Biochemist: The target is a DUF3088 domain-containing protein: MSRDKLFLIEPGFQDAQKPGERFVCPHCNQVEGLLSAFPDLATRLDVERIPFARPRKPVIALLGEDNQSLPLLILGKEAPIPADAEHYGENAFVNTTARILELLSERHGFPRLHE

The starting minibinder is: SSFEEELKDLLKRLQKAMRGDEDPEEERELRRQLREFARENRGNAEEIIRITREFLPDDPFIEEVIRILERVFRGG

In silico complex, binder last:
């Protein structure tokens, strides 16, 4: 794939074990905050929001069953692949929230998290 | 038993990670630890599967965990 692809758990998701409630994933929500605040930058990415429930078939199709946790960034070929990326087949990805935020800044110009 | 206690601890931590309570990287590490546990205890495959099904709730997470274990027990 040429563009960076970001998988996030759909905000307001339902959990079958806690019926009647809606949730946000706290890790995905950090990324959602940047996408919402900087919508012009967000158009540079392919963003896919998927249900909380497993199996997460769109993710499995690209990265296999062992790499279903979100948020997840699959690195496109428009820019160099960082040396620390994980690999599944031909796909390179990062799955650490802090690292995703760093790469969004470096590759797309999102502001960095204030420390 | 220490064996049963270790298994239940891994299952509980993996379930929490799969629910998104931890950073996403934690799930991958716990999957690795569960596979290692299964390899080290291959002689107890039937008991491990039984405990897993009895300990976790009856939902999609249980079947995914069972697949992890079965891959180890079948594939070596």
């Amino acid at each position: 794939m040429s563009r960076d692809k970001l998988f996030l758990i759909e905000p307001g998701f339902q959990d079958a074990q806690k019926p009647g409630e809606r949730f946000v994933c706290p890790h995905c929500n950090q990324v959602e905050g940047l996408l919402s605040a900087f919508p012009d930058l967000a158009t540079r990415l392919d963003v896919e929001r998927i249900p909380f429930a497993r199996p997460r078939k769109p993710v499995i199709a690209l990265l296999g069953e062992d790499n279903q946790s979100l948020p997840l960034l699959i690195l496109g070929k428009e820019a160099p692949i960082p040396a620390d990326a994980e690999h599944y087949g031909e796909n390179a990805f990062v799955n650490t929230t802090a690292r995703i935020l760093e790469l969004l800044s470096e590759r797309h110009g999102f502001p960095r998290l204030h420390e | 038993s220490s064996f049963e206690e270790e298994l239940k601890d891994l299952l509980k931590r993996l379930q929490k990670a799969m629910r998104g309570d931890e950073d996403p990287e934690e799930e991958r590490e716990l999957r690795r630890q569960l596979r290692e546990f299964a390899r080290e205890n291959r002689g107890n495959a039937e008991e491990i599967i039984r405990i897993t099904r009895e300990f976790l709730p009856d939902d999609p997470f249980i079947e995914e965990v069972i697949r992890i274990l079965e891959r180890v027990f079948r594939g070596g």

Structural biologist: All structures and binding effects here are model predictions, not experimental findings.

Biochemist: Take R67M and I68T in helix 4, with G76Q at the tail. Only Arg67 has a steady contact, a salt bridge to target Glu65. Does this mutant hold on differently?

Structural biologist: Yes, far better in the prediction, so it becomes the parent. Thr68 just grazes target Glu65, while Met67 and Gln76 make no steady contact. Elsewhere, binder Asp21 gains salt bridges to target Arg54 and Arg56, which may explain the gain.

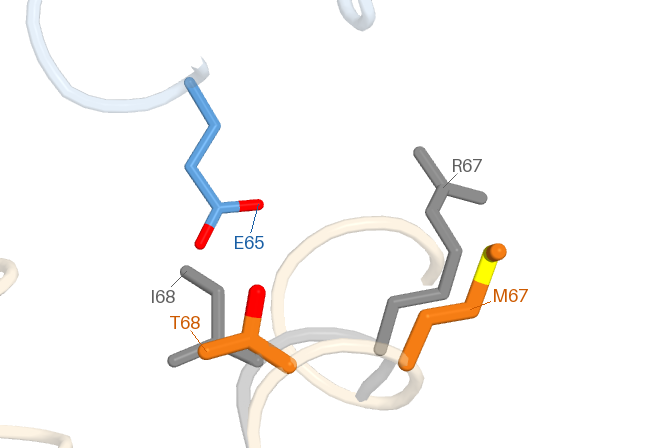
R67M and I68T near target Glu65, with old side chains gray, new ones orange and target residues blue. The close-ups each come from a single predicted structure, whose polar contacts are dashed; a bond that most other predictions lack is treated as absent in the text.

Biochemist: Do R28S, R35M and D59Q tighten or loosen the complex? Arg28 and Asp59 hydrogen-bond to target Asn67 and Gln17, respectively, and Arg35 pairs with target Asp66.

Structural biologist: They loosen the modelled complex greatly, leaving no reliable pose. Removing arginines beside an acidic target loop probably hurts.

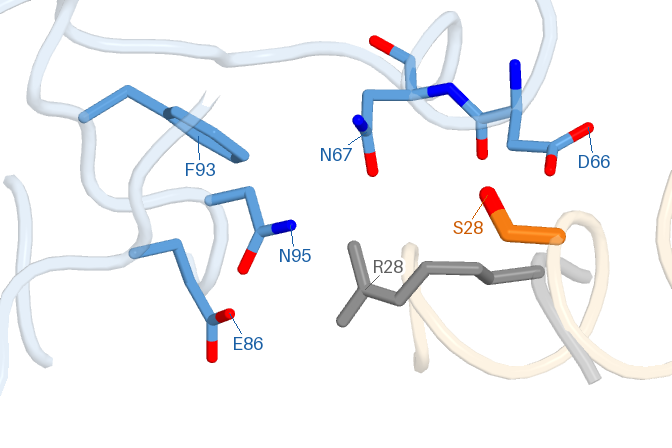
R28S overlaid on the parent's pose, near target Asp66, Asn67 and Glu86.

Biochemist: With D21Q, E22N and E64Y, is binding more or less avid? Loop residue Asp21 bridges target Arg54 and Arg56, Glu22 lies against target His27, and Glu64 meets target Pro55 and Gln68.

Structural biologist: Much less avid, as predicted. Asn22 keeps target His27 and Tyr64 rests on target Arg54, but neutral Gln21 loses the salt bridges, a likely cost.

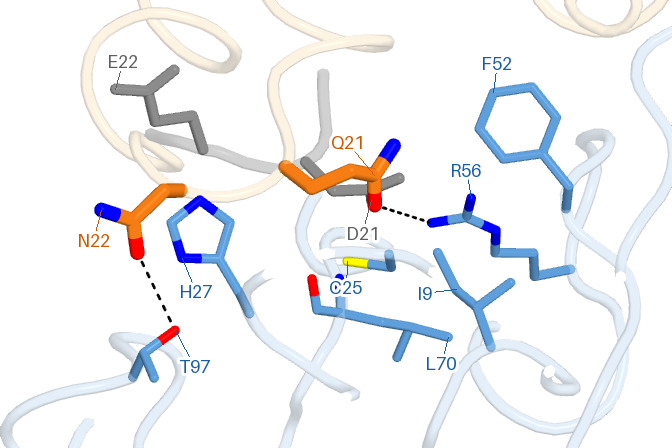
D21Q and E22N near target His27, Arg56 and Leu70.

Biochemist: Would P57M, E64I and R71M make the complex more or less stable? Pro57 brushes target Gln17, Glu64 hydrogen-bonds to target Gln68, and Arg71 pairs with target Glu65.

Structural biologist: About equally stable in the model, so the parent stays. Ile64 packs against target Arg54, Pro55 and Gln68, and Met71 against target Glu65. Packing may offset the lost polar contacts.

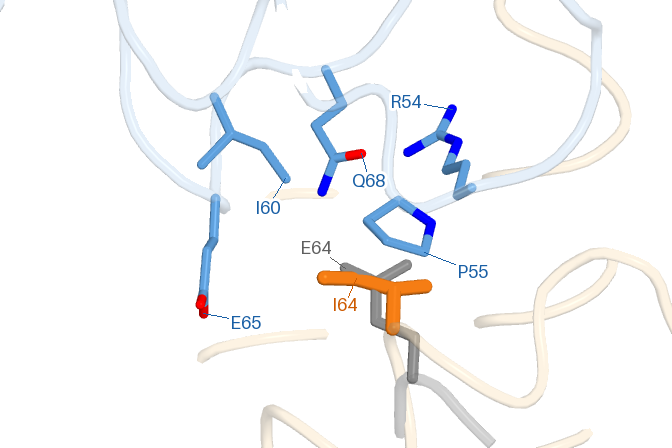
E64I near target Arg54, Pro55 and Gln68.

Biochemist: R28G, R35S and F61M: keep or toss? The arginines engage target Asn67 and Asp66, and Phe61, in helix 4, lies against target Arg54.

Structural biologist: Toss; predicted binding is far worse, with no trustworthy placement. Besides the lost contacts, glycine could destabilize helix 2.

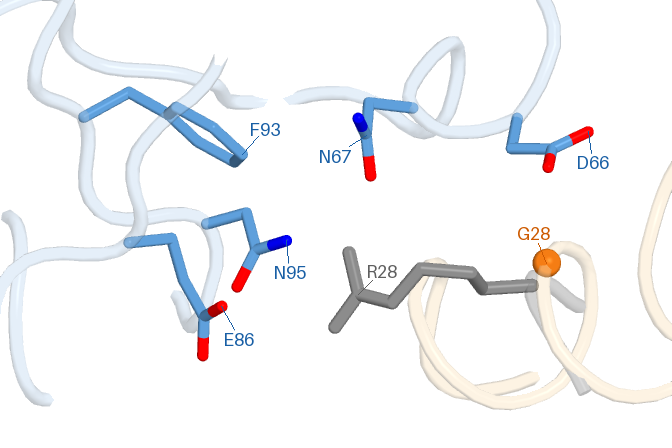
R28G overlaid on the parent's pose, near target Asp66 and Asn67.

Biochemist: Do R31N, F61Y and R71Y change the hold? Arg31 touches target Asp66 near the like-charged target Arg54, Phe61 contacts that arginine, and Arg71 bridges target Glu65.

Structural biologist: Yes, the predicted hold is far weaker, and the pose is uncertain. Lost positive charge or a poorly accommodated hydroxyl on Tyr61 could be responsible.

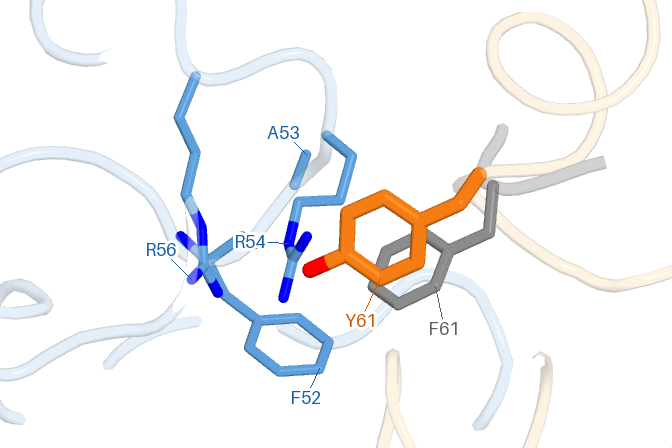
F61Y overlaid on the parent's pose, near target Phe52 and Arg54.

Biochemist: Is the complex tighter or looser with R28Q, D58S and D59L? Arg28 bonds to target Asn67, while in a binder loop Asp58 skims target Gln17 and Asp59 hydrogen-bonds to it.

Structural biologist: Much looser in the model, which finds no convincing arrangement. Glutamine lacks arginine's reach and charge, and leucine's side chain cannot hydrogen-bond, so either may matter.

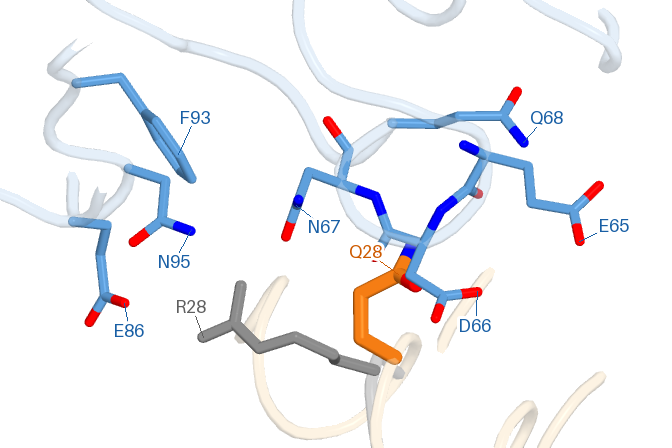
R28Q overlaid on the parent's pose, near target Asn67 and Glu86.

Biochemist: How avid is the mutant with E22M, P24A and D58F? Glu22 rests on target His27, Pro24 on target Asn95, and Asp58 hardly reaches target Gln17.

Structural biologist: Far less avid by prediction, without a dependable pose. Proline may help shape the start of helix 2, though its role isn't isolated.

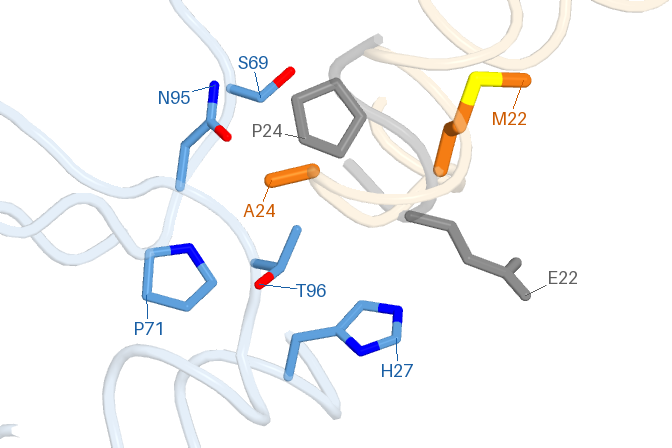
P24A and E22M near target His27 and Asn95.

Biochemist: What do A17D, E22T and E64M do to stability? Ala17, in helix 1, grazes target Arg54, Glu22 contacts target His27, and Glu64 meets target Pro55 and Gln68.

Structural biologist: Computed stability drops sharply, and no clear pose emerges. Position 64 has already accepted isoleucine, so suspicion leans toward the other substitutions.

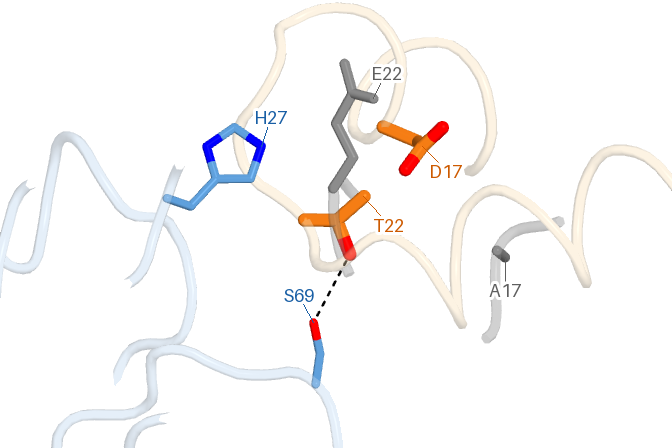
E22T and A17D near target His27 and Ser69.

Biochemist: Keep or toss R31E, F61L and R71M? The old residues touch target Asp66, Arg54 and Glu65, respectively.

Structural biologist: Toss; modelled binding is far poorer and the placement unreliable. Glu31 would face acidic residues, probably repelling them, and Leu61 lacks a flat ring to lay against arginine.

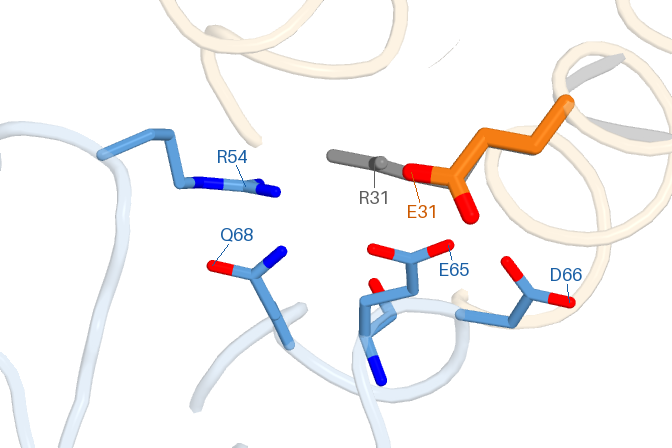
R31E overlaid on the parent's pose, near target Arg54, Glu65 and Asp66.

Biochemist: Does the grip change with R28K, R31H and R71E? These arginines meet target Asn67, Asp66 and Glu65, respectively.

Structural biologist: Yes, the predicted grip weakens. Lys28 bridges target Glu86 and His31 packs against target Asp66, but Glu71 sits beside target Glu65, plausibly turning attraction into repulsion.

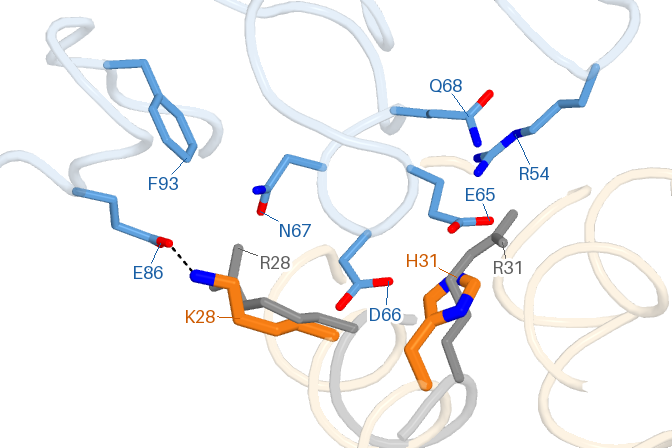
R28K and R31H near target Asp66, Asn67 and Glu86.

Biochemist: Do A17I, E22Y and R28H tighten or loosen things? Ala17 brushes target Arg54, Glu22 lies on target His27, and Arg28 bonds to target Asn67.

Structural biologist: They greatly loosen the computed complex, whose geometry becomes doubtful. Histidine is shorter than arginine and mostly neutral, and added bulk at 17 or 22 might also interfere.

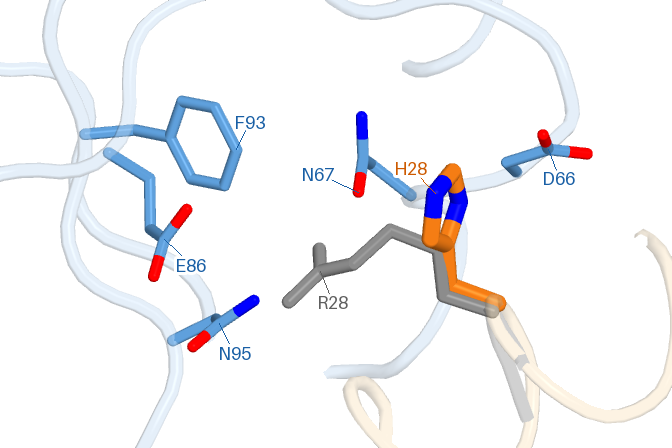
R28H overlaid on the parent's pose, near target Asn67 and Glu86.

Biochemist: More or less avid with A17V, E22M and F61M? Ala17 skims target Arg54, Phe61 packs against it, and Glu22 touches target His27.

Structural biologist: Predicted binding is far less avid, with no credible pose. The helix 2 arginines remain, so they apparently cannot secure the interface alone.

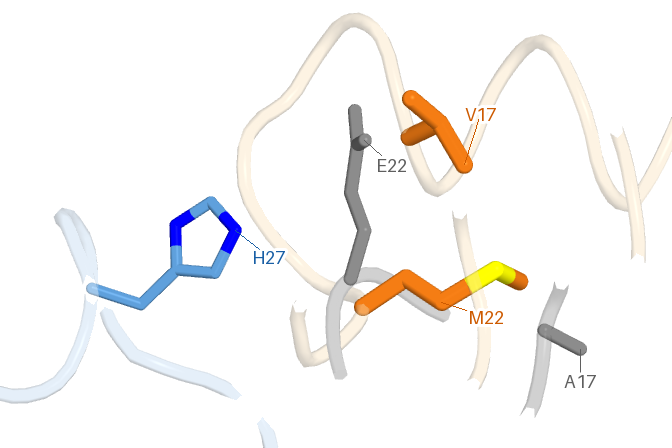
E22M and A17V near target His27.

Biochemist: Is the complex more or less stable with R19K, E27Y and D59L? Arg19 bridges target Asp15, Glu27 bridges target Arg54, and Asp59 bonds to target Gln17.

Structural biologist: Much less stable in the model, and the pose is unresolved. Lysine preserves the charge at 19, so the lost acids seem likelier causes.

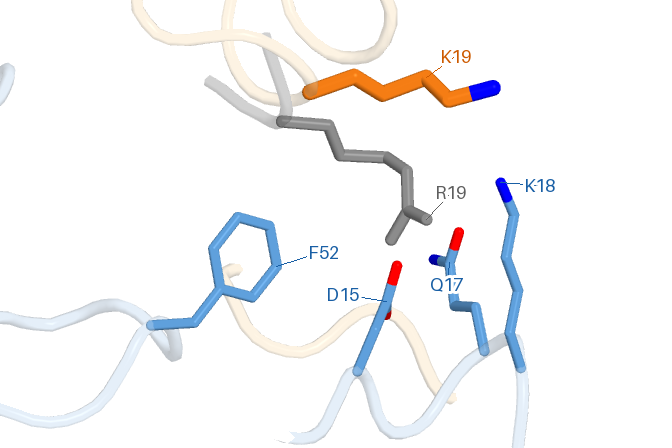
R19K near target Asp15, Gln17, Lys18 and Phe52.

Biochemist: D21K, E22S and R35Y: keep or toss? Asp21 pairs with target Arg54 and Arg56, Glu22 touches target His27, and Arg35 pairs with target Asp66.

Structural biologist: Toss; computed binding falls steeply, with no settled placement. Lysine at 21 would probably be repelled by the target's arginines.

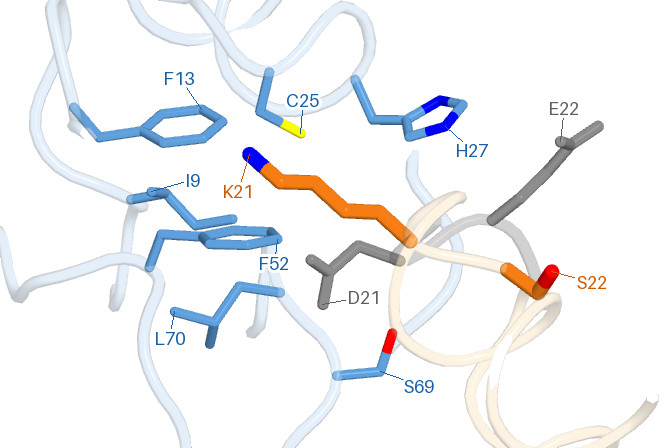
D21K and E22S overlaid on the parent's pose, near target Cys25, His27 and Leu70.

Biochemist: Do Q15H, E64D and R71T alter the hold? Gln15 has no steady partner, Glu64 meets target Pro55 and Gln68, and Arg71 bridges target Glu65.

Structural biologist: Yes, the predicted hold is far better, making this the parent. His15 packs against target Gln17, and Asp64 keeps glutamate's contacts while adding target Arg54. Thr71 loses its partner, but binder Arg31 now bridges target Asp66. The shorter acid may fit more snugly, though the credit cannot be divided.

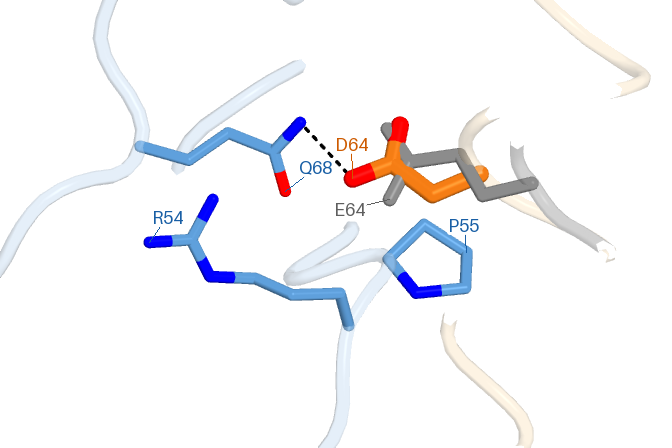
E64D near target Arg54, Pro55 and Gln68.

Biochemist: Tighter or looser with K12R, D21E and T68I? Lys12 has no steady contact, Asp21 bridges target Arg54 and Arg56, and Thr68 now hydrogen-bonds to target Glu65.

Structural biologist: Far looser in the model, and the binder shifts. Glu21 merely brushes target His27, while Arg12 and Ile68 lack steady partners. The contacts don't reveal which substitution drives the shift.

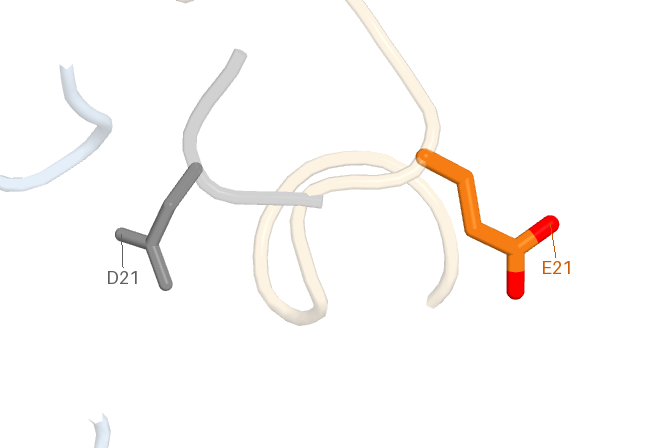
D21E, with the parent laid onto the mutant's pose and no target residue close enough to draw.

Biochemist: Are R19L, D21E and L69M more or less avid together? Arg19 bridges target Asp15 and touches target Gln17 and Phe52, near the like-charged target Lys18. Asp21 pairs with target Arg54 and Arg56, and Leu69 has no steady contact.

Structural biologist: More avid, the model predicts, so these are carried forward. Leu19 only grazes the target and Met69 has no steady partner. Glu21 keeps the salt bridges, packs against target Ile9 and Cys25, and hydrogen-bonds to target Ser69. Its extra reach may help, but the previous mutant also had D21E, so context evidently matters.

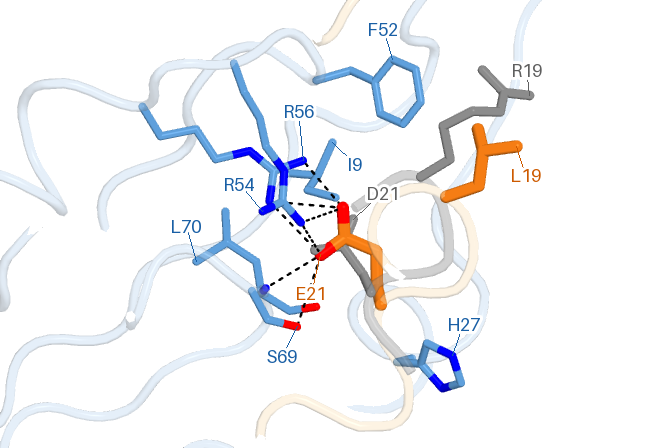
D21E and R19L near target Ile9, Phe52, Arg54 and Arg56.

Biochemist: Which design is best overall?

Structural biologist: That last mutant, predicted to bind far better than the start: SSFEEELKDLLKRLHKAMLGEEDPEEERELRRQLREFARENRGNAEEIIRITREFLPDDPFIEDVIMTMETVFRGQ

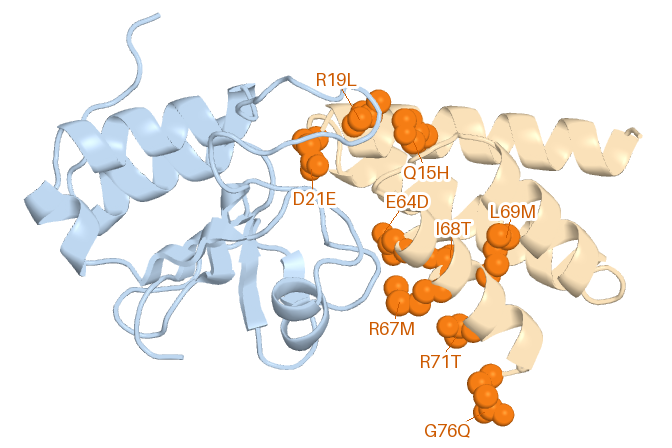
The final complex, target pale blue and binder pale orange, with side chains that differ from the start as orange spheres.

Biochemist: What does this target want from a binder?

Structural biologist: The predictions favor surrounding target Arg54 with acids at binder positions 21, 27 and 64 and packing from Met18, Pro60 and Phe61. The acid at 21 should also reach target Arg56. They favor arginines at 28, 31 and 35 facing target Glu65, Asp66 and Glu86, with Glu22 against target His27 and His15 against target Gln17. Binder arginines at 19, 67 and 71 appear dispensable.

They disfavor removing the negative charge at 21, placing acids at 31 or 71, and replacing Glu22, Arg28 or Phe61. Since substitutions always come in groups, each of these preferences is an inference.